User: What surface does this nanobody cover on its target, a PAS domain-containing protein from Pelotomaculum?

Target: MDRAVLISILESITHPIVFVDNQHIIRYVNKAAKEKYGKKGHLNLVGTSILQYHNDRSRKIILDTYEMLENSGEDEKLLVIKSAGQKILMRAVRDASGKLIGYYERFEP

Starting nanobody: QVQLQESGGGLVQPGGSLRLSCAASGSIISLYSFGWYRQPPGKQREWVATINTGGITGYADSVKGRFAISRDNAKNTVYLQMNDLKPEDTAVYYCNAANLFSSSWGQGTQVTVSS

Advisor: It covers the target's loop from Asn44 to Ser49, helical residues including Gln52 and Arg59, and a neighbouring patch with Arg3, Gln23 and Arg27. Numbering is sequential along each chain, with no antibody scheme. All structures and binding outcomes here are computed, not measured.

User: Tell me if the nanobody mutations Thr57Val and Leu100Ser compromise binding.

Advisor: They don't; predicted binding strengthens, making this design the template. Position 57 grazes the target's Gln52 either way. In CDR3, Leu100 lies against the target's Phe19 and Arg27, whereas Ser100 only brushes Arg3, Arg27 and Val46. The nanobody shifts, and its Ser33 gains a hydrogen bond to the target's Val46 backbone while its Asn52 loses one. The new seating may explain the gain, but neither mutation can be credited alone.

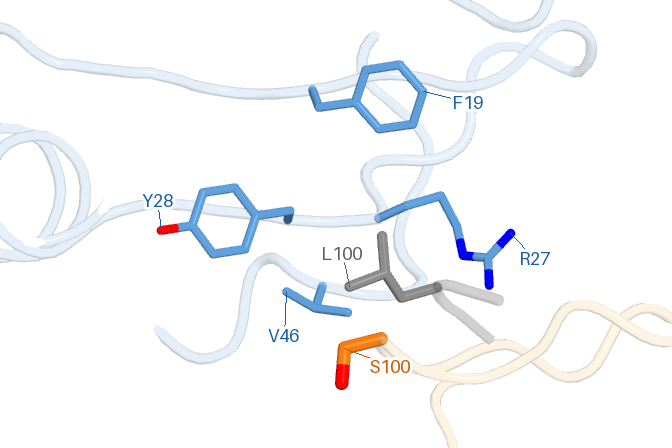
Leu100Ser near Phe19, Arg27 and Val46, with the old side chain gray, the new one orange and target residues blue. Each close-up shows one of several predicted models, with close polar atoms joined by dashes; the description keeps to bonds found in a majority of the models.

User: Are Ser33Trp and Gly58Asp something I'd regret ordering?

Advisor: Probably; predicted binding gets far worse, with no reliable placement. In CDR1, Ser33 sits against the target's Gly47 and bonds to its Val46, so tryptophan may not fit. Asp58 also adds charge beside the target's Gln52.

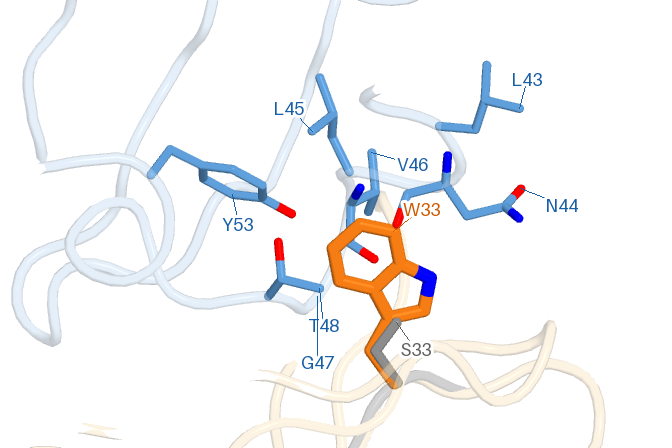
Ser33Trp overlaid on the template's pose, by the target's Val46 and Gly47.

User: Quick question: do Ser33Trp, Phe101Trp, Ser102Trp and Ser103Glu make it bind better?

Advisor: No, it is predicted to bind far worse, and its position becomes uncertain. Besides replacing Ser33, this enlarges Phe101, which rests on the target's Arg3, and two serines near its Arg27. Crowding is plausible at several places.

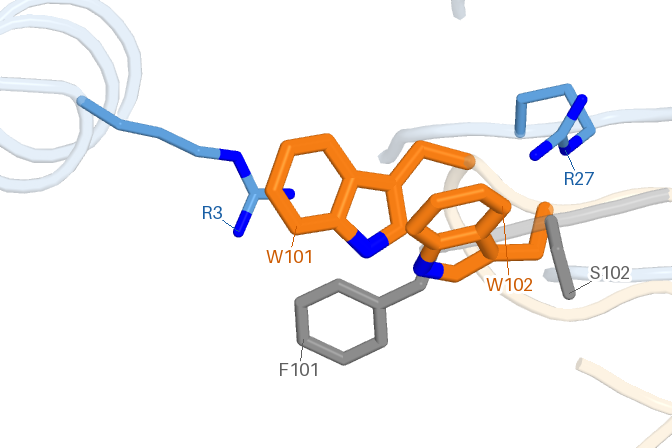
Phe101Trp and Ser102Trp overlaid on the template's pose, by the target's Arg3 and Arg27.

User: Tell me if Ser100Gln compromises binding.

Advisor: It doesn't; predicted binding improves, and this becomes the template. Glutamine keeps serine's light contacts and also reaches the target's Ile7 and Tyr28. A longer polar side chain seems to suit this partly charged, partly hydrophobic patch.

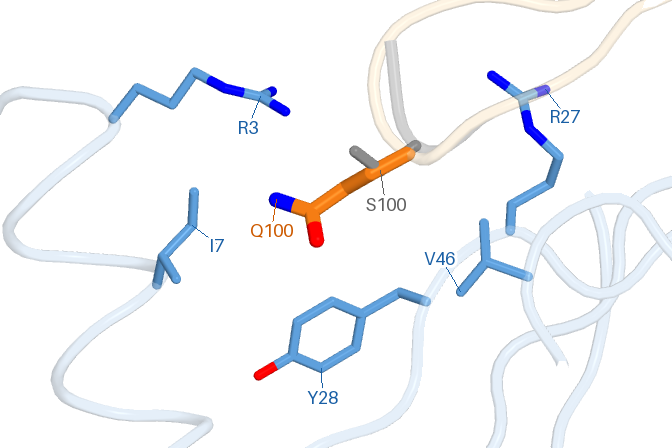
Ser100Gln among the target's Arg3, Ile7, Arg27, Tyr28 and Val46.

User: Would I regret ordering Ser102Glu?

Advisor: Not really; predicted binding is about the same, so the template stays. Both residues make a backbone hydrogen bond with the target's Arg27, and the added charge yields no salt bridge.

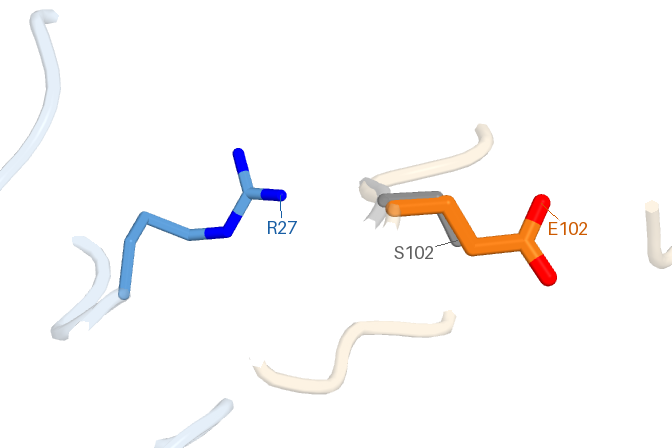
Ser102Glu beside the target's Arg27.

User: Does Gly54Asp make it bind better?

Advisor: No, predicted binding stays about level. In CDR2, Gly54 skims the target's Asn44, and aspartate hydrogen-bonds to it. However, the nanobody's Asn52 loses its hold on Asn44, and its Asn99 loses a backbone bond to the target's Arg27, perhaps cancelling the gain.

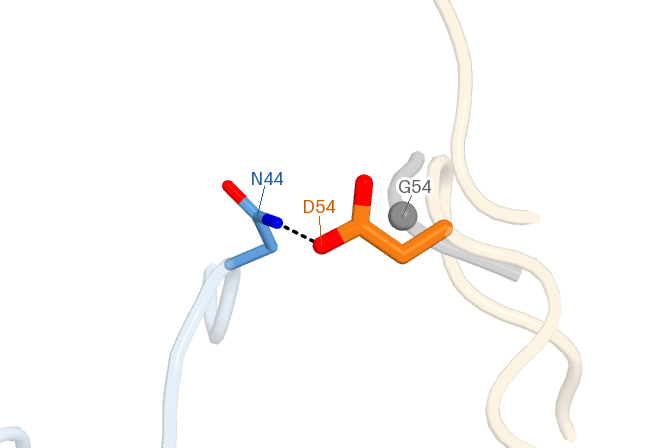
Gly54Asp beside the target's Asn44.

User: Tell me if Ser33Thr, Thr53Val, Tyr59Thr and Ser102Asn compromise binding.

Advisor: Yes, predicted binding falls sharply, and no dependable complex emerges. Even threonine's extra methyl might crowd Ser33's spot on the target loop. But the mutations also alter residues near the target's Asn44, Arg59 and Arg27, so the cause is unresolved.

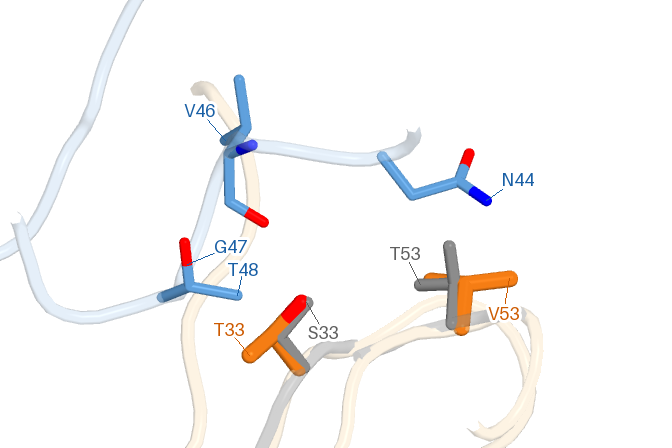
Ser33Thr and Thr53Val overlaid on the template's pose, by the target's Asn44, Val46 and Gly47.

User: Would I regret Asn52Ser, Asn99Tyr, Gln100Tyr and Phe101Glu?

Advisor: Probably; predicted binding is much worse, with no trustworthy pose. The nanobody's Asn52 hydrogen-bonds to the backbone of the target's Leu43 and Asn44, which serine may be too short to reach. Three CDR3 residues facing the target's Arg3 and Arg27 change too.

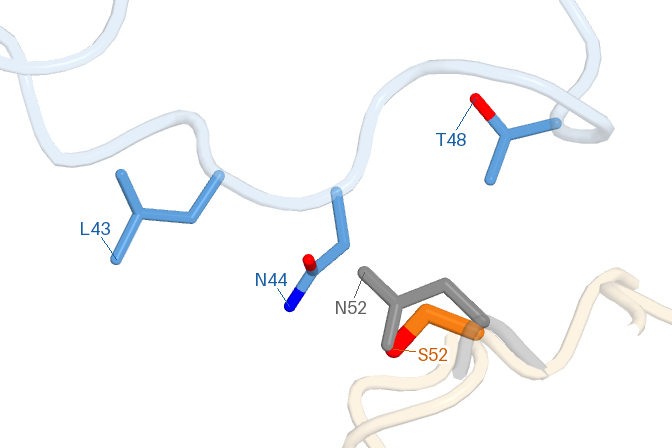
Asn52Ser overlaid on the template's pose, by the target's Leu43 and Asn44.

User: Does Asn99Arg improve binding?

Advisor: No, the prediction is about the same. Arg99 loses asparagine's backbone bond to the target's Arg27, retaining only light contact. The nanobody's Phe101 picks up a backbone bond to Arg27 and meets the target's Ile7, which may compensate.

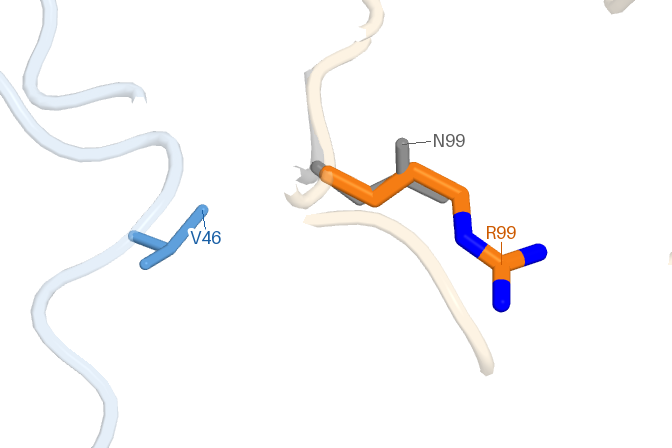
Asn99Arg near the target's Val46.

User: Tell me if Ser102Trp and Ser103Glu compromise binding.

Advisor: Yes, severely in the prediction, which finds no convincing placement. Tryptophan may disturb the backbone bond from position 102 to the target's Arg27. Ser103 lies near the target's Asp21, which could repel glutamate. Either might be responsible.

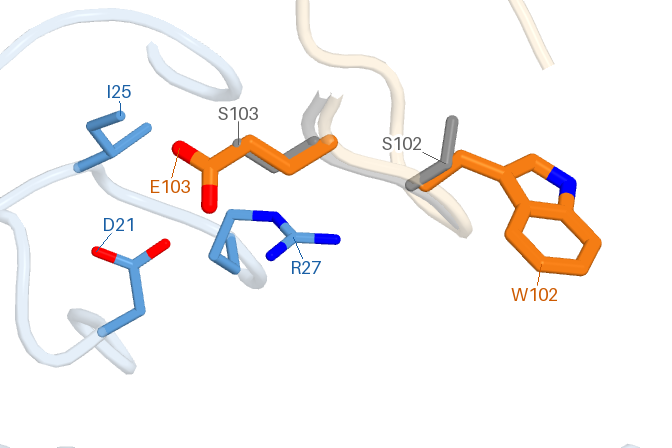
Ser102Trp and Ser103Glu overlaid on the template's pose, by the target's Asp21, Ile25 and Arg27.

User: Is Phe101Gly something I'd regret ordering?

Advisor: Probably; predicted binding gets worse. The ring resting on the target's Arg3 gives way to faint contacts with Arg3 and Arg27. Despite new packing nearby, losing the whole side chain may leave a gap or loosen CDR3.

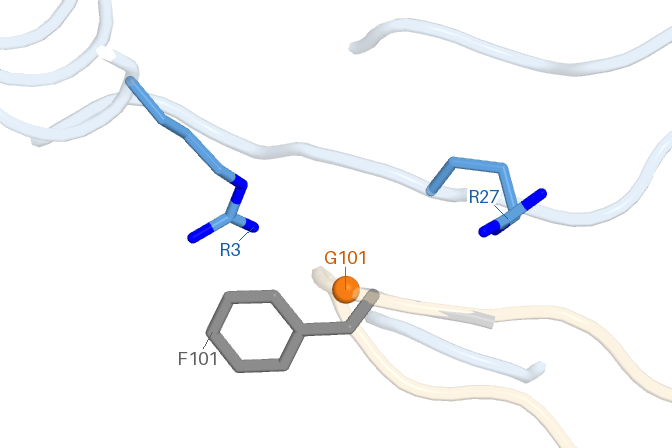
Phe101Gly beside the target's Arg3 and Arg27.

User: Does Gly54Thr make it bind better?

Advisor: No, predicted binding is essentially unchanged. Threonine just grazes the target's Asn44, as glycine does, so there seems to be room for a small polar side chain but little reward.

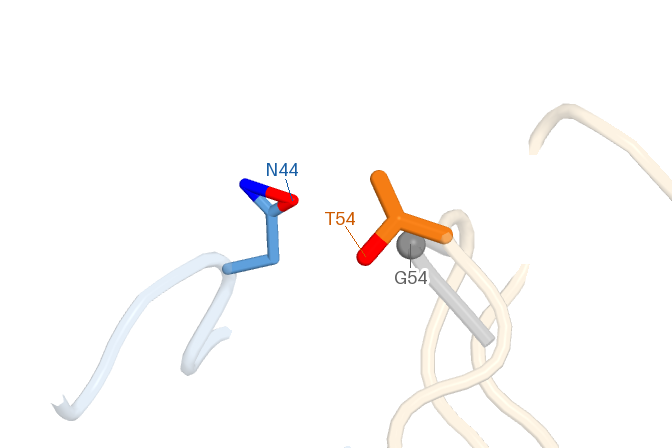
Gly54Thr beside the target's Asn44.

User: Tell me if Gly54Leu and Ser102Tyr compromise binding.

Advisor: Yes, predicted binding drops steeply and the pose is unresolved. Both positions accept some polar replacements, but leucine beside the target's polar Asn44, or a bulky ring at the bond to its Arg27, may be too much.

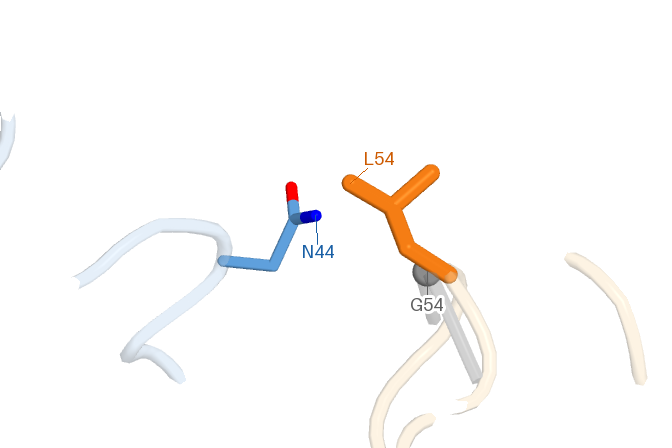
Gly54Leu overlaid on the template's pose, by the target's Asn44.

User: Would I regret ordering Ala98Ile?

Advisor: Probably; this mutation alone makes predicted binding far worse, with no credible docking. Ala98 in CDR3 lightly touches the target's Ile25, Val46 and Gly47. Although isoleucine might seem suited to such nonpolar neighbours, the space is probably too tight.

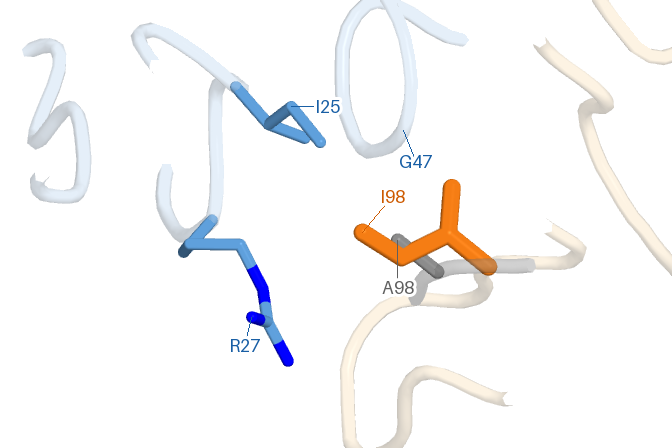
Ala98Ile among the target's Ile25, Arg27 and Gly47.

User: Do Val57Thr and Ser102Pro improve binding?

Advisor: No, predicted binding is far worse. Position 57 still grazes the target's Gln52, but Pro102 loses the backbone bond to its Arg27. The bonds from the nanobody's Asn99 to Arg27 and Asn52 to Asn44 also disappear. Proline, rigid and lacking a backbone NH, is the likelier cause, though it isn't tested alone.

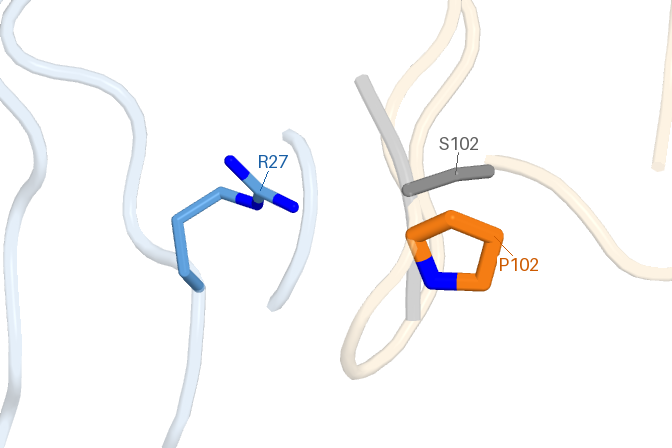
Ser102Pro beside the target's Arg27.

User: Tell me if Phe34Leu, Ile56Thr, Val57Thr and Phe101Leu compromise binding.

Advisor: They don't; predicted binding strengthens, and all four enter the template. Positions 34 and 56 have no lasting target contact before or after, and 57 loses its slight one. Leu101 touches the target's Arg3 more lightly than phenylalanine and brushes Arg27, while the nanobody's Ala98 settles against the target's Gly47. These contacts don't clearly explain the gain or single out a mutation.

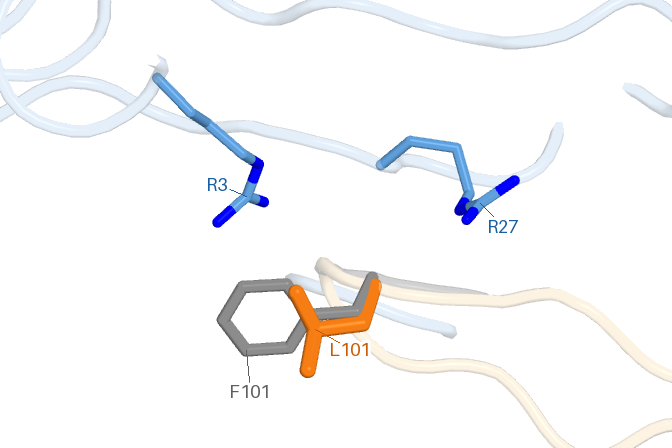
Phe101Leu beside the target's Arg3 and Arg27.

User: Are Thr50Asn and Gln100Tyr something I'd regret?

Advisor: Probably; predicted binding is much worse, without a reliable pose. In CDR2, Thr50 rests on the target's Thr48 and hydrogen-bonds to its Gln52, while Gln100 now lies against the target's Tyr28. Asparagine could spoil the first fit, or a rigid ring the second.

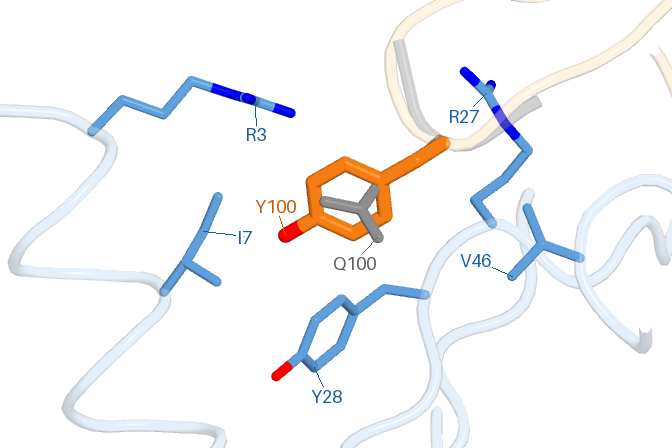
Gln100Tyr overlaid on the template's pose, by the target's Arg3, Arg27 and Tyr28.

User: Do Thr53Ser, Gly58Ile, Asn96Ile and Ser102Met make it bind better?

Advisor: No, predicted binding is far weaker and the placement doubtful. Gly58 borders the target's Gln52, and Asn96 its Ile25 and Gly47, where branched isoleucines may not fit. The changes near the target's Asn44 and Arg27 could also contribute.

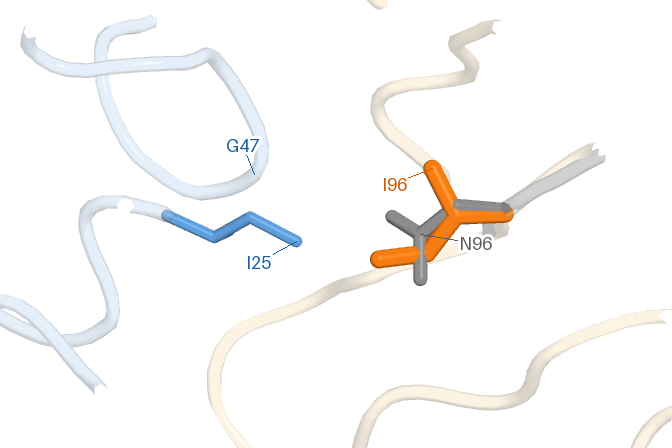
Asn96Ile overlaid on the template's pose, by the target's Ile25 and Gly47.

User: Tell me if Ser33Arg, Gly54Ala, Asn96Phe and Ser102Asp compromise binding.

Advisor: Yes, predicted binding is far worse, with no settled complex. Ser33 and Asn96 both lie by the target's Gly47, so arginine and phenylalanine may crowd that loop. The other two resemble tolerated mutations, though none is isolated here.

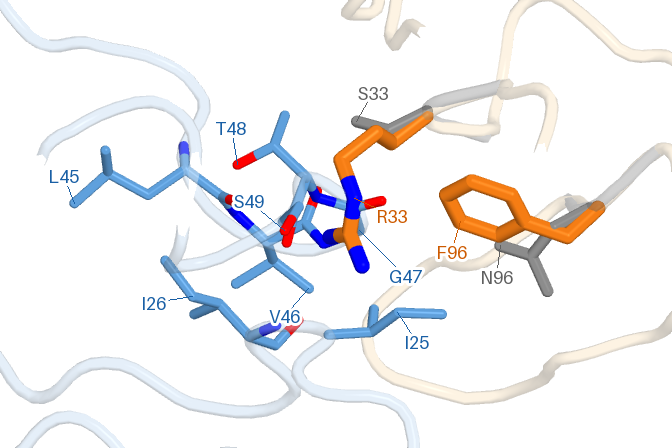
Ser33Arg and Asn96Phe overlaid on the template's pose, by the target's Ile25, Val46 and Gly47.

User: Which design is best overall?

Advisor: The template carrying Phe34Leu, Ile56Thr, Leu100Gln and Phe101Leu, with position 57 back at threonine. It is predicted to bind far better than the start, with a confidently modelled interface.

Final nanobody: QVQLQESGGGLVQPGGSLRLSCAASGSIISLYSLGWYRQPPGKQREWVATINTGGTTGYADSVKGRFAISRDNAKNTVYLQMNDLKPEDTAVYYCNAANQLSSSWGQGTQVTVSS

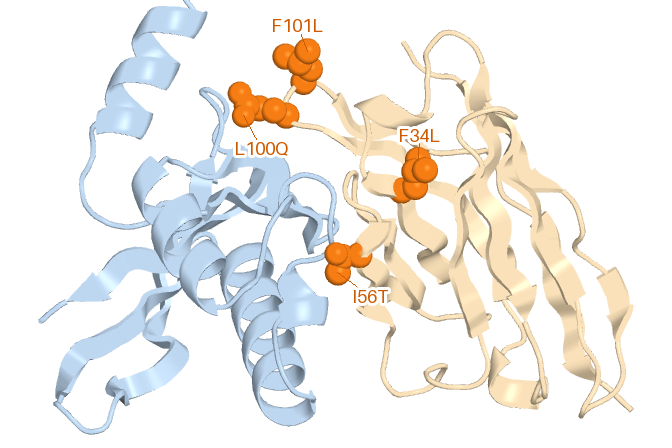
The final complex, with the target pale blue, the nanobody pale orange and side chains differing from the start as orange spheres.

User: So what does this target want from a binder?

Advisor: The predictions favor a close fit to the target's loop, with small nanobody residues, Ser33 and Ala98, against Gly47. Polar side chains supply hydrogen bonds: Ser33 and Asn52 to the loop's backbone, and Thr50 to the target's Gln52. In CDR3, they favor backbone bonding to the target's Arg27, glutamine over serine at 100, and a hydrophobic side chain over glycine at 101.

The nanobody's framework completes the interface. Its Tyr37 and Trp105 cover the target's Ile25, its Trp47 covers Ser49, Leu51 and Gln52, and its Asp61 pairs with Arg59. None of these is varied.

The predictions argue against bulk at 98 and, less certainly because those mutations come in groups, against replacing Ser33, large hydrophobic residues at 96, tyrosine at 100, and aromatics or proline at 102. Added charge at 54, 99 or 102 brings no predicted gain.